Q: What could hold a binder against a glutamine that sits among mostly greasy neighbours? That is the striking feature of this site, on a proteinase inhibitor I42 chagasin domain-containing protein from Betaproteobacteria. The binder is a nanobody, and both chains are numbered straight along the sequences shown.
Target: MSPSRALAVALTALAVAACSSNPAADPWNRAPIVRNTDASIEGRSETVKRGDTLAVHLESNPSTGYRWELTRLAGAAVAQIGIPDYQPETAAGVPRIGAPGHTTFRFRAMQPGTSSIELALRRPWETGVAPAKTVRFEISVP
Starting nanobody: QVQLVESGGGLVQPGRSLRLSCAASGYTIRYMAMAWYRQAPGKQRELVASIFNDGSTDYADSVKGRFTISRDNGKNTVYLQMNSLKPEDTAVYYCNVHTEDYWGQGTQVTVSS

Backbone model:
């Protein structure tokens, strides 16, 4: 019998059991799962478990003056986390100036219910002008 | 360019109160979850309190009943009311938008006799 191999297996099992004592009761004490999507979410409803994040990656070219904006968040099921960040397109790790990249919005599921979101592409100085694009969707939190 | 500026820290005796402020500029906090963290010397940064876009709150066990987080979206500001301060509350306090990659300078709170 190889007691060292049996002992290693038993120790591994005990460590796993100790770590799982409170995972479902406190979503803020587990690593959040990030789900990634894009403009194809338009008109759809995504299910996101409490404590997890939906990241929405939108094609963006700031050199044109257009900016994605969060124009509506209704309901209390989710909150925006962080500020939207722009990530330029890269080639071999070098940013390509003037080429489109992506702007990412992140929403974390806070409590059961449904939230409705509208993201709009517009130039900030063009008041009273309809957005060039919109993305409207829902997030459902069980 | 977004900035979060913490203020209101200081040196106080145990049992006293302080109110911290976090003024945000360059982005509205209206739709955001906001939080206070603290870091004592030689320790890891820990979550103290959270406030969500609907005004609901959550607290670390060590501060429940003593600290109150609040927000004023019209002023783009989050607050932490800290009552019944203890020496173990000594730390630099940071506000944050629930992201790991953006931290300001924070405000020092020292509780000492």
């Amino acid at each position: 019998m190889s007691p060292s191999r049996a002992l290693a297996v038993a120790l591994t099992a005990l460590a796993v059991a100790a770590c799982s004592s409170n995972p479902a009761a406190d979503p803020w004490n587990r690593a959040p799962i990030v789900r990634n999507t894009d403009a194809s979410i338009e008109g759809r409803s995504e299910t996101v478990k409490r404590g997890d994040t939906l990241a929405v990656h939108l094609e963006s070219n700031p050199s044109t003056g257009y900016r994605w904006e969060l124009t509506r968040l209704a309901g209390a099921a989710v909150a925006q986390i962080g500020i939207p960040d722009y990530q330029p397109e890269t080639a071999a790790g070098v940013p390509r100036i003037g080429a489109p990249g992506h702007t990412t919005f992140r929403f974390r599921a806070m409590q059961p219910g449904t939230s409705s979101i509208e993201l709009a592409l517009r130039r900030p100085w063009e008041t009273g002008v309809a957005p060039a694009k919109t993305v409207r969707f829902e997030i459902s939190v069980p | 360019q977004v900035q979060l500026v913490e203020s209101g820290g200081g040196l106080v005796q145990p049992g006293r109160s302080l109110r911290l402020s976090c003024a945000a500029s360059g982005y509205t906090i209206r739709y955001m979850a906001m939080a206070w963290y603290r870091q004592a010397p030689g320790k890891q940064r820990e979550l103290v309190a959270s406030i969500f876009n609907d005004g609901s709150t959550d607290y670390a066990d060590s501060v429940k009943g003593r600290f109150t987080i609040s927000r004023d979206n019209g002023k783009n500001t989050v607050y932490l009311q800290m009552n019944s301060l203890k020496p173990e509350d000594t730390a630099v306090y940071y506000c944050n938008v629930h992201t790991e990659d953006y931290w300001g300078q924070g405000t020092q709170v020292t509780v000492s006799s």

A: The glutamine is Gln80 of the target, and in the starting model CDR1 of the nanobody gathers around it. Tyr27 hydrogen-bonds to it, Met32 rests against it, and the backbones of Tyr31 and Ala33 pair with its backbone. CDR2 and CDR3 cover the flanks, from Ala76 to Ile81 and Gly82. All of this, structures and binding outcomes alike, is computer prediction, with nothing measured at the bench.

Q: Take the first candidate: isoleucine in place of Tyr27 in CDR1, and serine in place of His98 in CDR3. How does it compare with the start?

A: It is expected to be a much weaker binder, so the start remains the current lead. Tyr27 had hydrogen-bonded to Gln80 and lain against Gln80, Ile83 and Pro84, while His98 touched Ile81. The model gives no trustworthy placement for either new side chain. Isoleucine cannot make a side-chain hydrogen bond, which may matter, but the two replacements cannot be told apart.

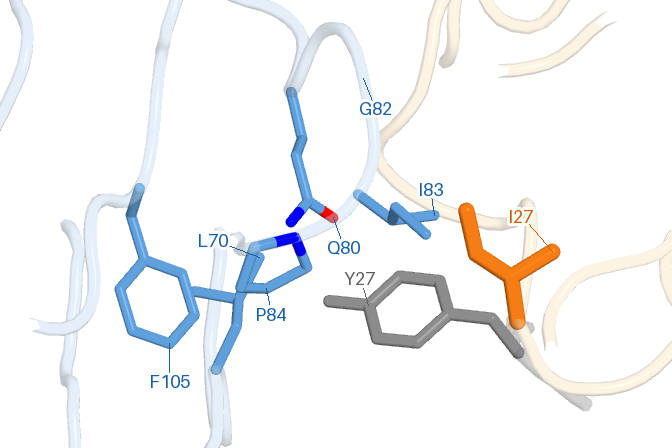
Isoleucine (orange) in place of Tyr27 (gray), laid onto the earlier pose, near the target's Gln80, Ile83 and Pro84 (blue). Dashes in these pictures mark polar contacts in a single prediction; the description keeps to bonds found in a majority of the models.

Q: What does serine in place of Ala33, in CDR1, do by itself?

A: This candidate is predicted to be a much weaker binder, and the lead stands. Ala33 paired backbone to backbone with Gln80, something serine could also do in principle. With no dependable pose for Ser33, the contacts do not explain the size of the drop. The added polar hydroxyl may be unwelcome here.

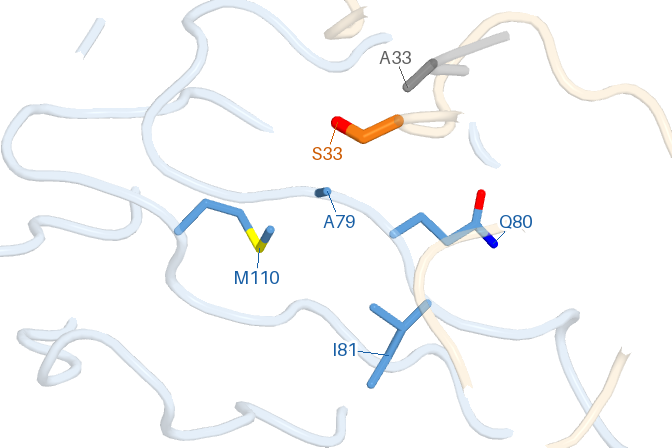
Serine in place of Ala33, with the target's Ala79, Gln80, Ile81 and Met110.

Q: Next, leucine in place of Tyr31 in CDR1, together with valine in place of Asn53 in CDR2?

A: Again a much weaker binder is expected, and the lead is unchanged. Tyr31 lay across the target's Leu70, Arg72 and Leu73, and its backbone paired with Gln80. Asn53 hydrogen-bonded to the backbone of Val78 and touched Ala79. Neither newcomer can be placed with confidence. Valine's side chain cannot hydrogen-bond, a likely handicap, though the pair leaves the blame open.

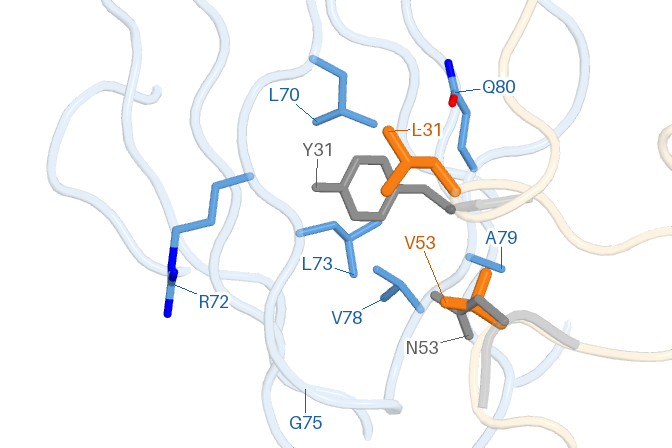
Leucine in place of Tyr31 and valine in place of Asn53, laid onto the earlier pose, near the target's Leu70, Arg72, Leu73, Val78 and Ala79.

Q: And methionine in place of Tyr31, with nothing else altered?

A: The candidate is expected to be a weaker binder, so it is not carried forward. Here the loss belongs to position 31 alone. Tyrosine's contacts with Leu70, Arg72 and Leu73 have no reliable counterpart in the new model. Methionine is greasy and fairly long but has no aromatic ring, and that is probably what is missed.

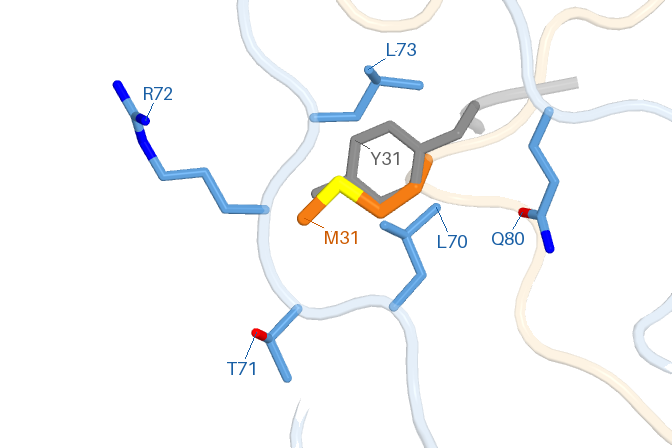
Methionine in place of Tyr31, with the target's Leu70, Thr71, Arg72, Leu73 and Gln80.

Q: Turning to CDR3, what about tyrosine in place of His98?

A: A stronger binder is predicted, and this candidate becomes the current lead. His98 touched only Ile81; Tyr98 keeps that contact and adds the target's Trp28. The larger aromatic side chain probably helps by covering more greasy surface.

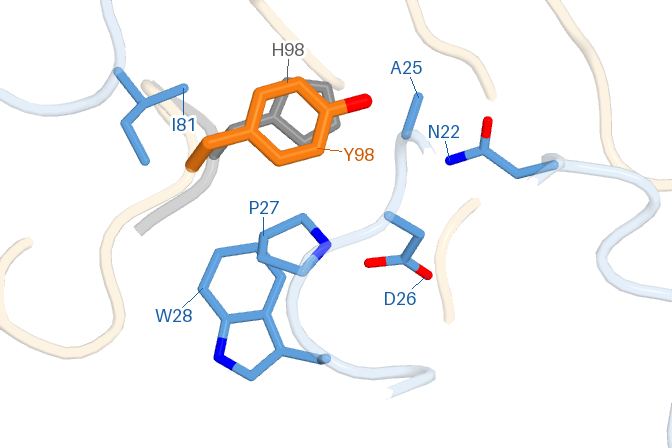
Tyrosine in place of His98, with the old binder laid onto the new pose, near the target's Trp28 and Ile81.

Q: Suppose glutamate takes the place of Tyr98 and glycine the place of Glu100, both in CDR3?

A: That candidate is expected to be a weaker binder, and the lead keeps Tyr98. Glu98 forms a salt bridge with the target's Arg108, but the contacts with Trp28 and Ile81 go and the whole pose shifts. Position 100 has no steady contact before or after. The charge pair seems not to repay the lost aromatic packing, though two residues changed.

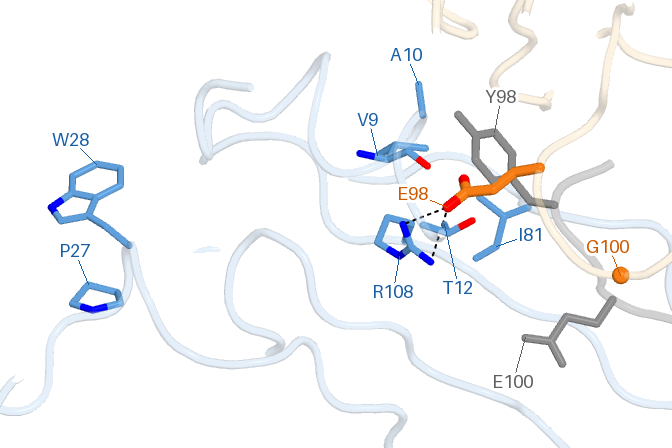
Glutamate in place of Tyr98 and glycine in place of Glu100, with the target's Trp28, Ile81 and Arg108.

Q: How about tryptophan in place of Asp54 in CDR2, along with glycine in place of Thr99 in CDR3?

A: The prediction is a much stronger binder, which takes over as the current lead. Asp54 met only Ala76 in the previous lead; Trp54 spreads over Ala76, Ala77, Val78, Met110 and Gln111. Thr99 had touched Gly82, whereas Gly99 makes only a faint contact with Arg108. The pose moves, costing Met32 its contact with Gly82 and both Ala33 and Val97 their backbone hydrogen bonds. Trp54's broad greasy surface is the likelier source of the gain, but this pair alone cannot prove it.

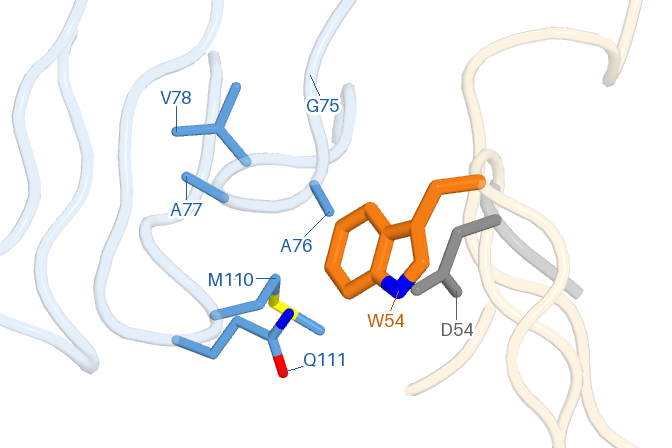
Tryptophan in place of Asp54, with the target's Ala76, Ala77, Val78, Met110 and Gln111.

Q: Then isoleucine in place of Ala35 in CDR1, with tryptophan in place of Tyr102 in CDR3?

A: This is expected to be a stronger binder and becomes the current lead. Position 35 has no steady contact with the target either way. Tyr102 had none, while Trp102 reaches Gly82 and Ile83. The larger ring system may account for that, but the pose also shifts and the share of each replacement is unknown.

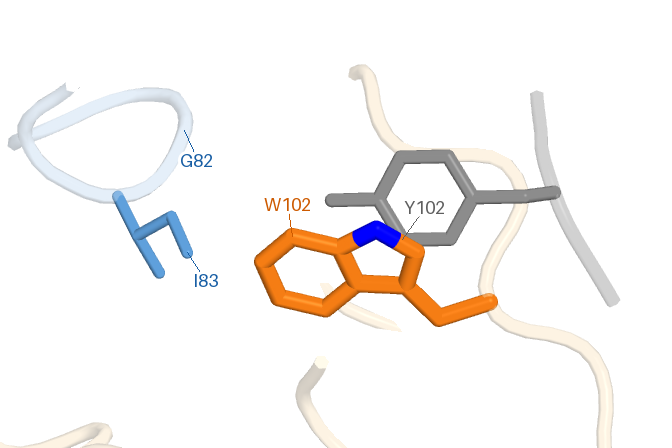
Tryptophan in place of Tyr102, with the target's Gly82 and Ile83.

Q: What if phenylalanine replaces Trp54 and aspartate replaces Tyr98?

A: A weaker binder is predicted, so both aromatics stay. Phe54 holds Ala76, Met110 and Gln111 but loses Ala77 and Val78. In the current lead Tyr98 hydrogen-bonds to Arg108 and rests on Arg108 and Met110; Asp98 offers a salt bridge to Arg108, contact with Ile81 and a backbone pairing with Gly82. In the shifted pose Val2 and Met32 gain Ile83, but Glu100 loses its hydrogen bond to the backbone of Gly82. Phenylalanine's smaller surface is one plausible cause.

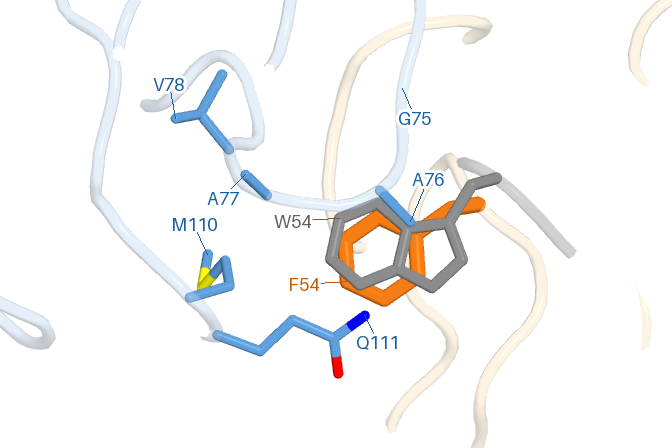
Phenylalanine in place of Trp54, with the target's Ala76, Ala77, Val78, Met110 and Gln111.

Q: And phenylalanine twice, in place of Met32 in CDR1 and of Tyr98?

A: Much weaker binding is expected, and the lead holds. On paper there is more packing: Phe32 adds Ile81 and Gly82 to Gln80, and Phe98 adds Trp28 to Arg108 and Met110. What disappears is the hydrogen bond from Tyr98 to Arg108, since phenylalanine lacks the hydroxyl. That may contribute, but the shifted pose and double change leave it unsettled.

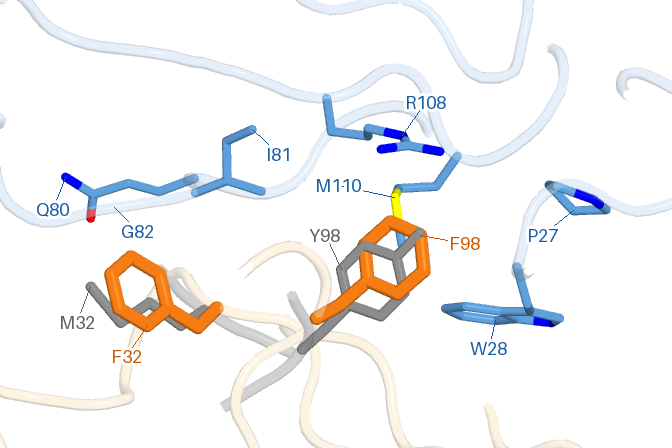
Phenylalanine in place of Met32 and of Tyr98, with the target's Trp28, Gln80, Ile81, Gly82, Arg108 and Met110.

Q: Consider tryptophan in place of Tyr27 and arginine in place of Glu100.

A: The candidate is predicted to be a much weaker binder and is set aside. Trp27 still meets Ile83 and Pro84 but gives up Gln80, including the hydrogen bond. Arg100 touches Gly82 without the hydrogen bond Glu100 made to its backbone. Losing two polar links probably hurts, in proportions that cannot be assigned.

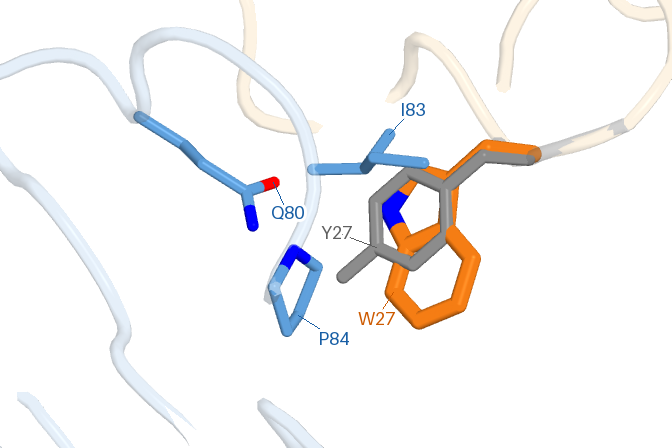
Tryptophan in place of Tyr27, with the old binder laid onto the new pose, near the target's Gln80, Ile83 and Pro84.

Q: Tyrosine in place of Met32, with asparagine in place of Trp54?

A: Expect a much weaker binder; the lead is kept. Met32 rested on Gln80, and Trp54 covered the stretch from Ala76 to Val78 plus Met110 and Gln111. The model cannot firmly position either replacement. Asparagine is small and polar, a poor substitute for a broad greasy ring, though Tyr32 may share the fault.

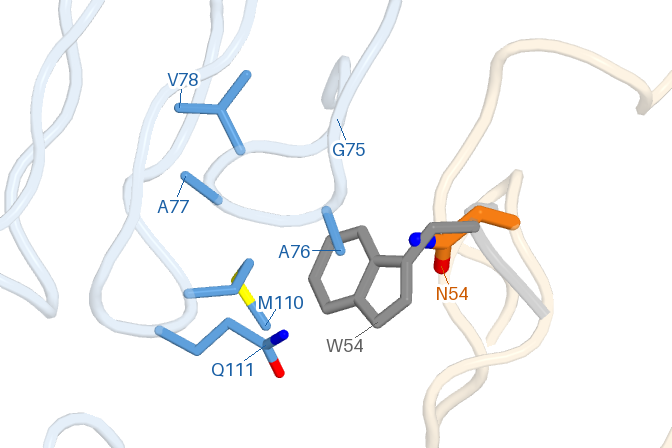
Asparagine in place of Trp54, with the target's Ala76, Ala77, Val78, Met110 and Gln111.

Q: Now a single replacement, aspartate in place of Trp54?

A: It is expected to be a much weaker binder, leaving the lead as it was. Only the contact with Ala76 survives, and the pose shifts. Because nothing else changes, this ties a large share of the lead's predicted strength to Trp54. A small charged side chain likely cannot cover the same greasy patch.

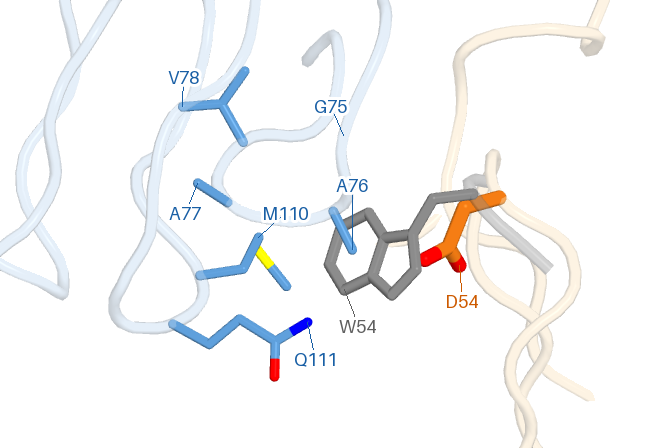
Aspartate in place of Trp54, with the target's Ala76, Ala77, Val78, Met110 and Gln111.

Q: Proline in place of Ala33, plus phenylalanine in place of Tyr98?

A: By prediction this is a much weaker binder, and it is not adopted. Ala33 made only a marginal contact with Ala79 and Met110; Pro33 sits more firmly on Ala79. Phe98, however, just grazes Ile81 and Arg108, without Tyr98's hydrogen bond or its contact with Met110. The missing hydroxyl may matter again, but proline's stiff backbone could equally be responsible for the altered pose.

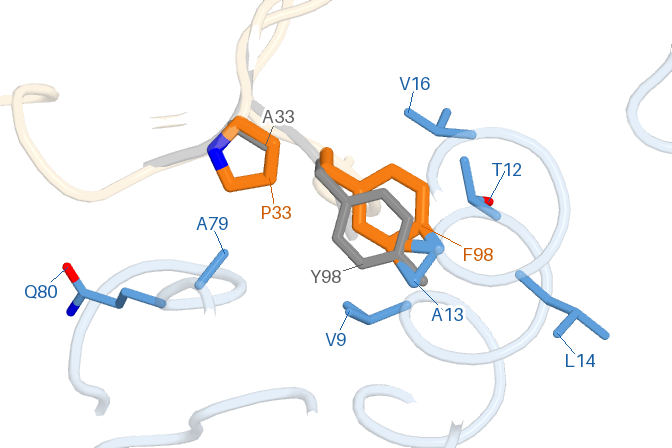
Phenylalanine in place of Tyr98 and proline in place of Ala33, with the old binder laid onto the new pose, near the target's Ala79 and Gln80.

Q: Would tyrosine in place of Trp54 work, paired with asparagine in place of Tyr98?

A: The pair is expected to make a much weaker binder, so the lead persists. Neither side chain receives a pose worth trusting, which leaves Trp54's wide contact and Tyr98's link to Arg108 without clear successors. Both replacements are smaller than what they replace, a probable but unseparated cause.

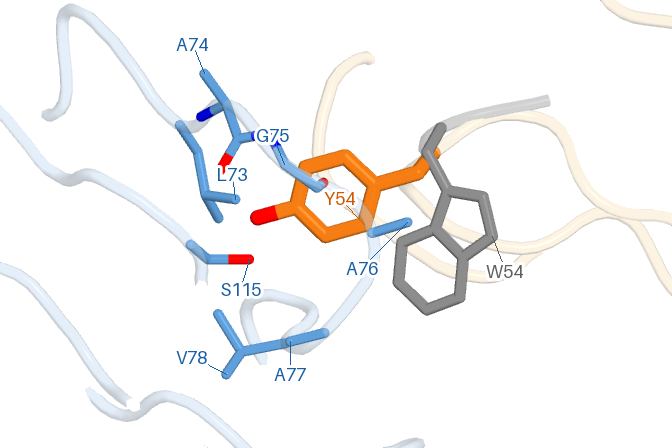
Tyrosine in place of Trp54, laid onto the earlier pose, near the target's Gly75, Ala76, Ala77 and Val78.

Q: Isoleucine in place of Phe52 in CDR2, and valine in place of Trp102?

A: Much weaker binding is predicted, and the lead does not change. Phe52 rested on Met110, which Ile52 scarcely reaches. Trp102 covered Gly82 and Ile83, and Val102 has no steady contact. The pose shifts: Val2 gains Ile83 and Val97 gains Gly82, but Tyr98 leaves Met110 and Glu100 loses its hydrogen bond. Swapping two aromatics for smaller side chains probably uncovers too much surface.

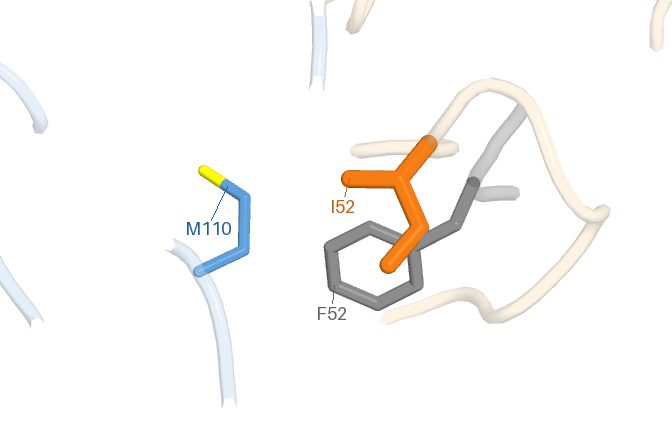
Isoleucine in place of Phe52, with the target's Met110.

Q: Glycine in place of both Tyr31 and Glu100?

A: This candidate is expected to be a much weaker binder, and the lead is retained. Tyr31 covered Leu70, Arg72 and Leu73 and hydrogen-bonded to the backbone of Thr71; Glu100 did the same to the backbone of Gly82. No reliable pose emerges for the glycines. Having no side chains, they cannot replace those contacts.

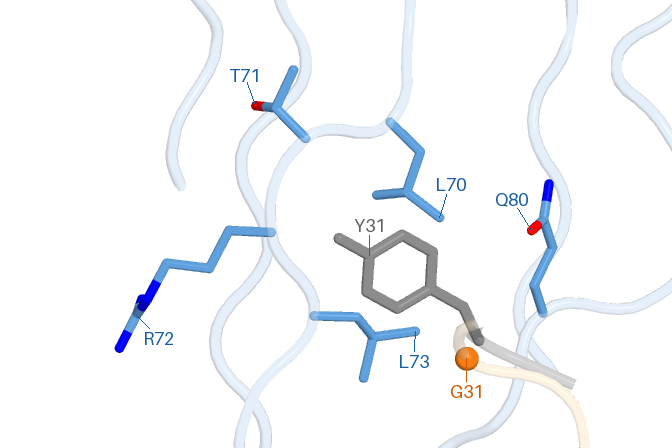
Glycine in place of Tyr31, laid onto the earlier pose, near the target's Leu70, Thr71, Arg72, Leu73 and Gln80.

Q: Which design stands at the end, and how does it differ from the start?

A: The overall best carries Tyr98, Trp54, Gly99, Ile35 and Trp102, and is expected to be a much stronger binder than the start.
Final nanobody: QVQLVESGGGLVQPGRSLRLSCAASGYTIRYMAMIWYRQAPGKQRELVASIFNWGSTDYADSVKGRFTISRDNGKNTVYLQMNSLKPEDTAVYYCNVYGEDWWGQGTQVTVSS

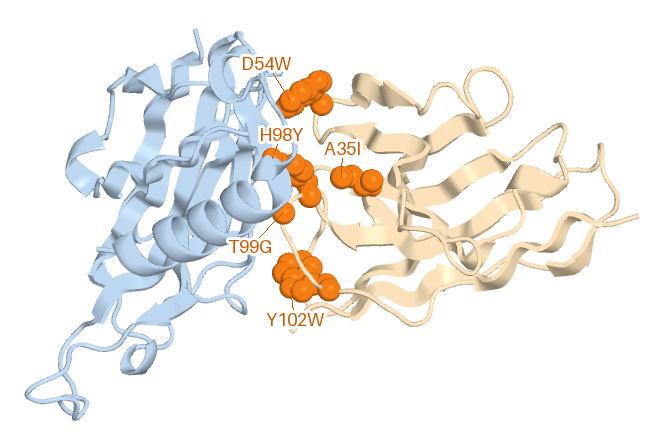
The whole final complex, target pale blue and nanobody pale orange, with the side chains that differ from the start as orange spheres.

Q: So what does this target want from a binder?

A: The predictions favor broad aromatics around a few well-placed polar contacts. Position 54 wants tryptophan over Ala76, Ala77, Val78, Met110 and Gln111: aspartate alone is much weaker, and phenylalanine, tyrosine and asparagine also fall short, each alongside another change. Position 31 wants tyrosine against Leu70, Arg72 and Leu73; methionine alone is weaker.

Position 98 favors tyrosine, which improves on histidine by itself and later bonds to Arg108. Acids there do form a salt bridge with Arg108, yet both candidates carrying one are weaker, so charge is no proven substitute for the ring. Tyr27, with its hydrogen bond to Gln80, and Glu100, with its bond to the backbone of Gly82, look worth keeping, as do Met32, Phe52 and Asn53, though these were only changed in pairs. Trp102 looks useful on Gly82 and Ile83, with the same caution, and the separate effects of Ile35 and Gly99 are unknown.

Ala33 is best left alone: even serine is predicted to cost a great deal, for reasons the contacts do not show. Above all, avoid small or charged side chains where an aromatic covers the greasy surface, and do not judge a replacement by its number of contacts alone.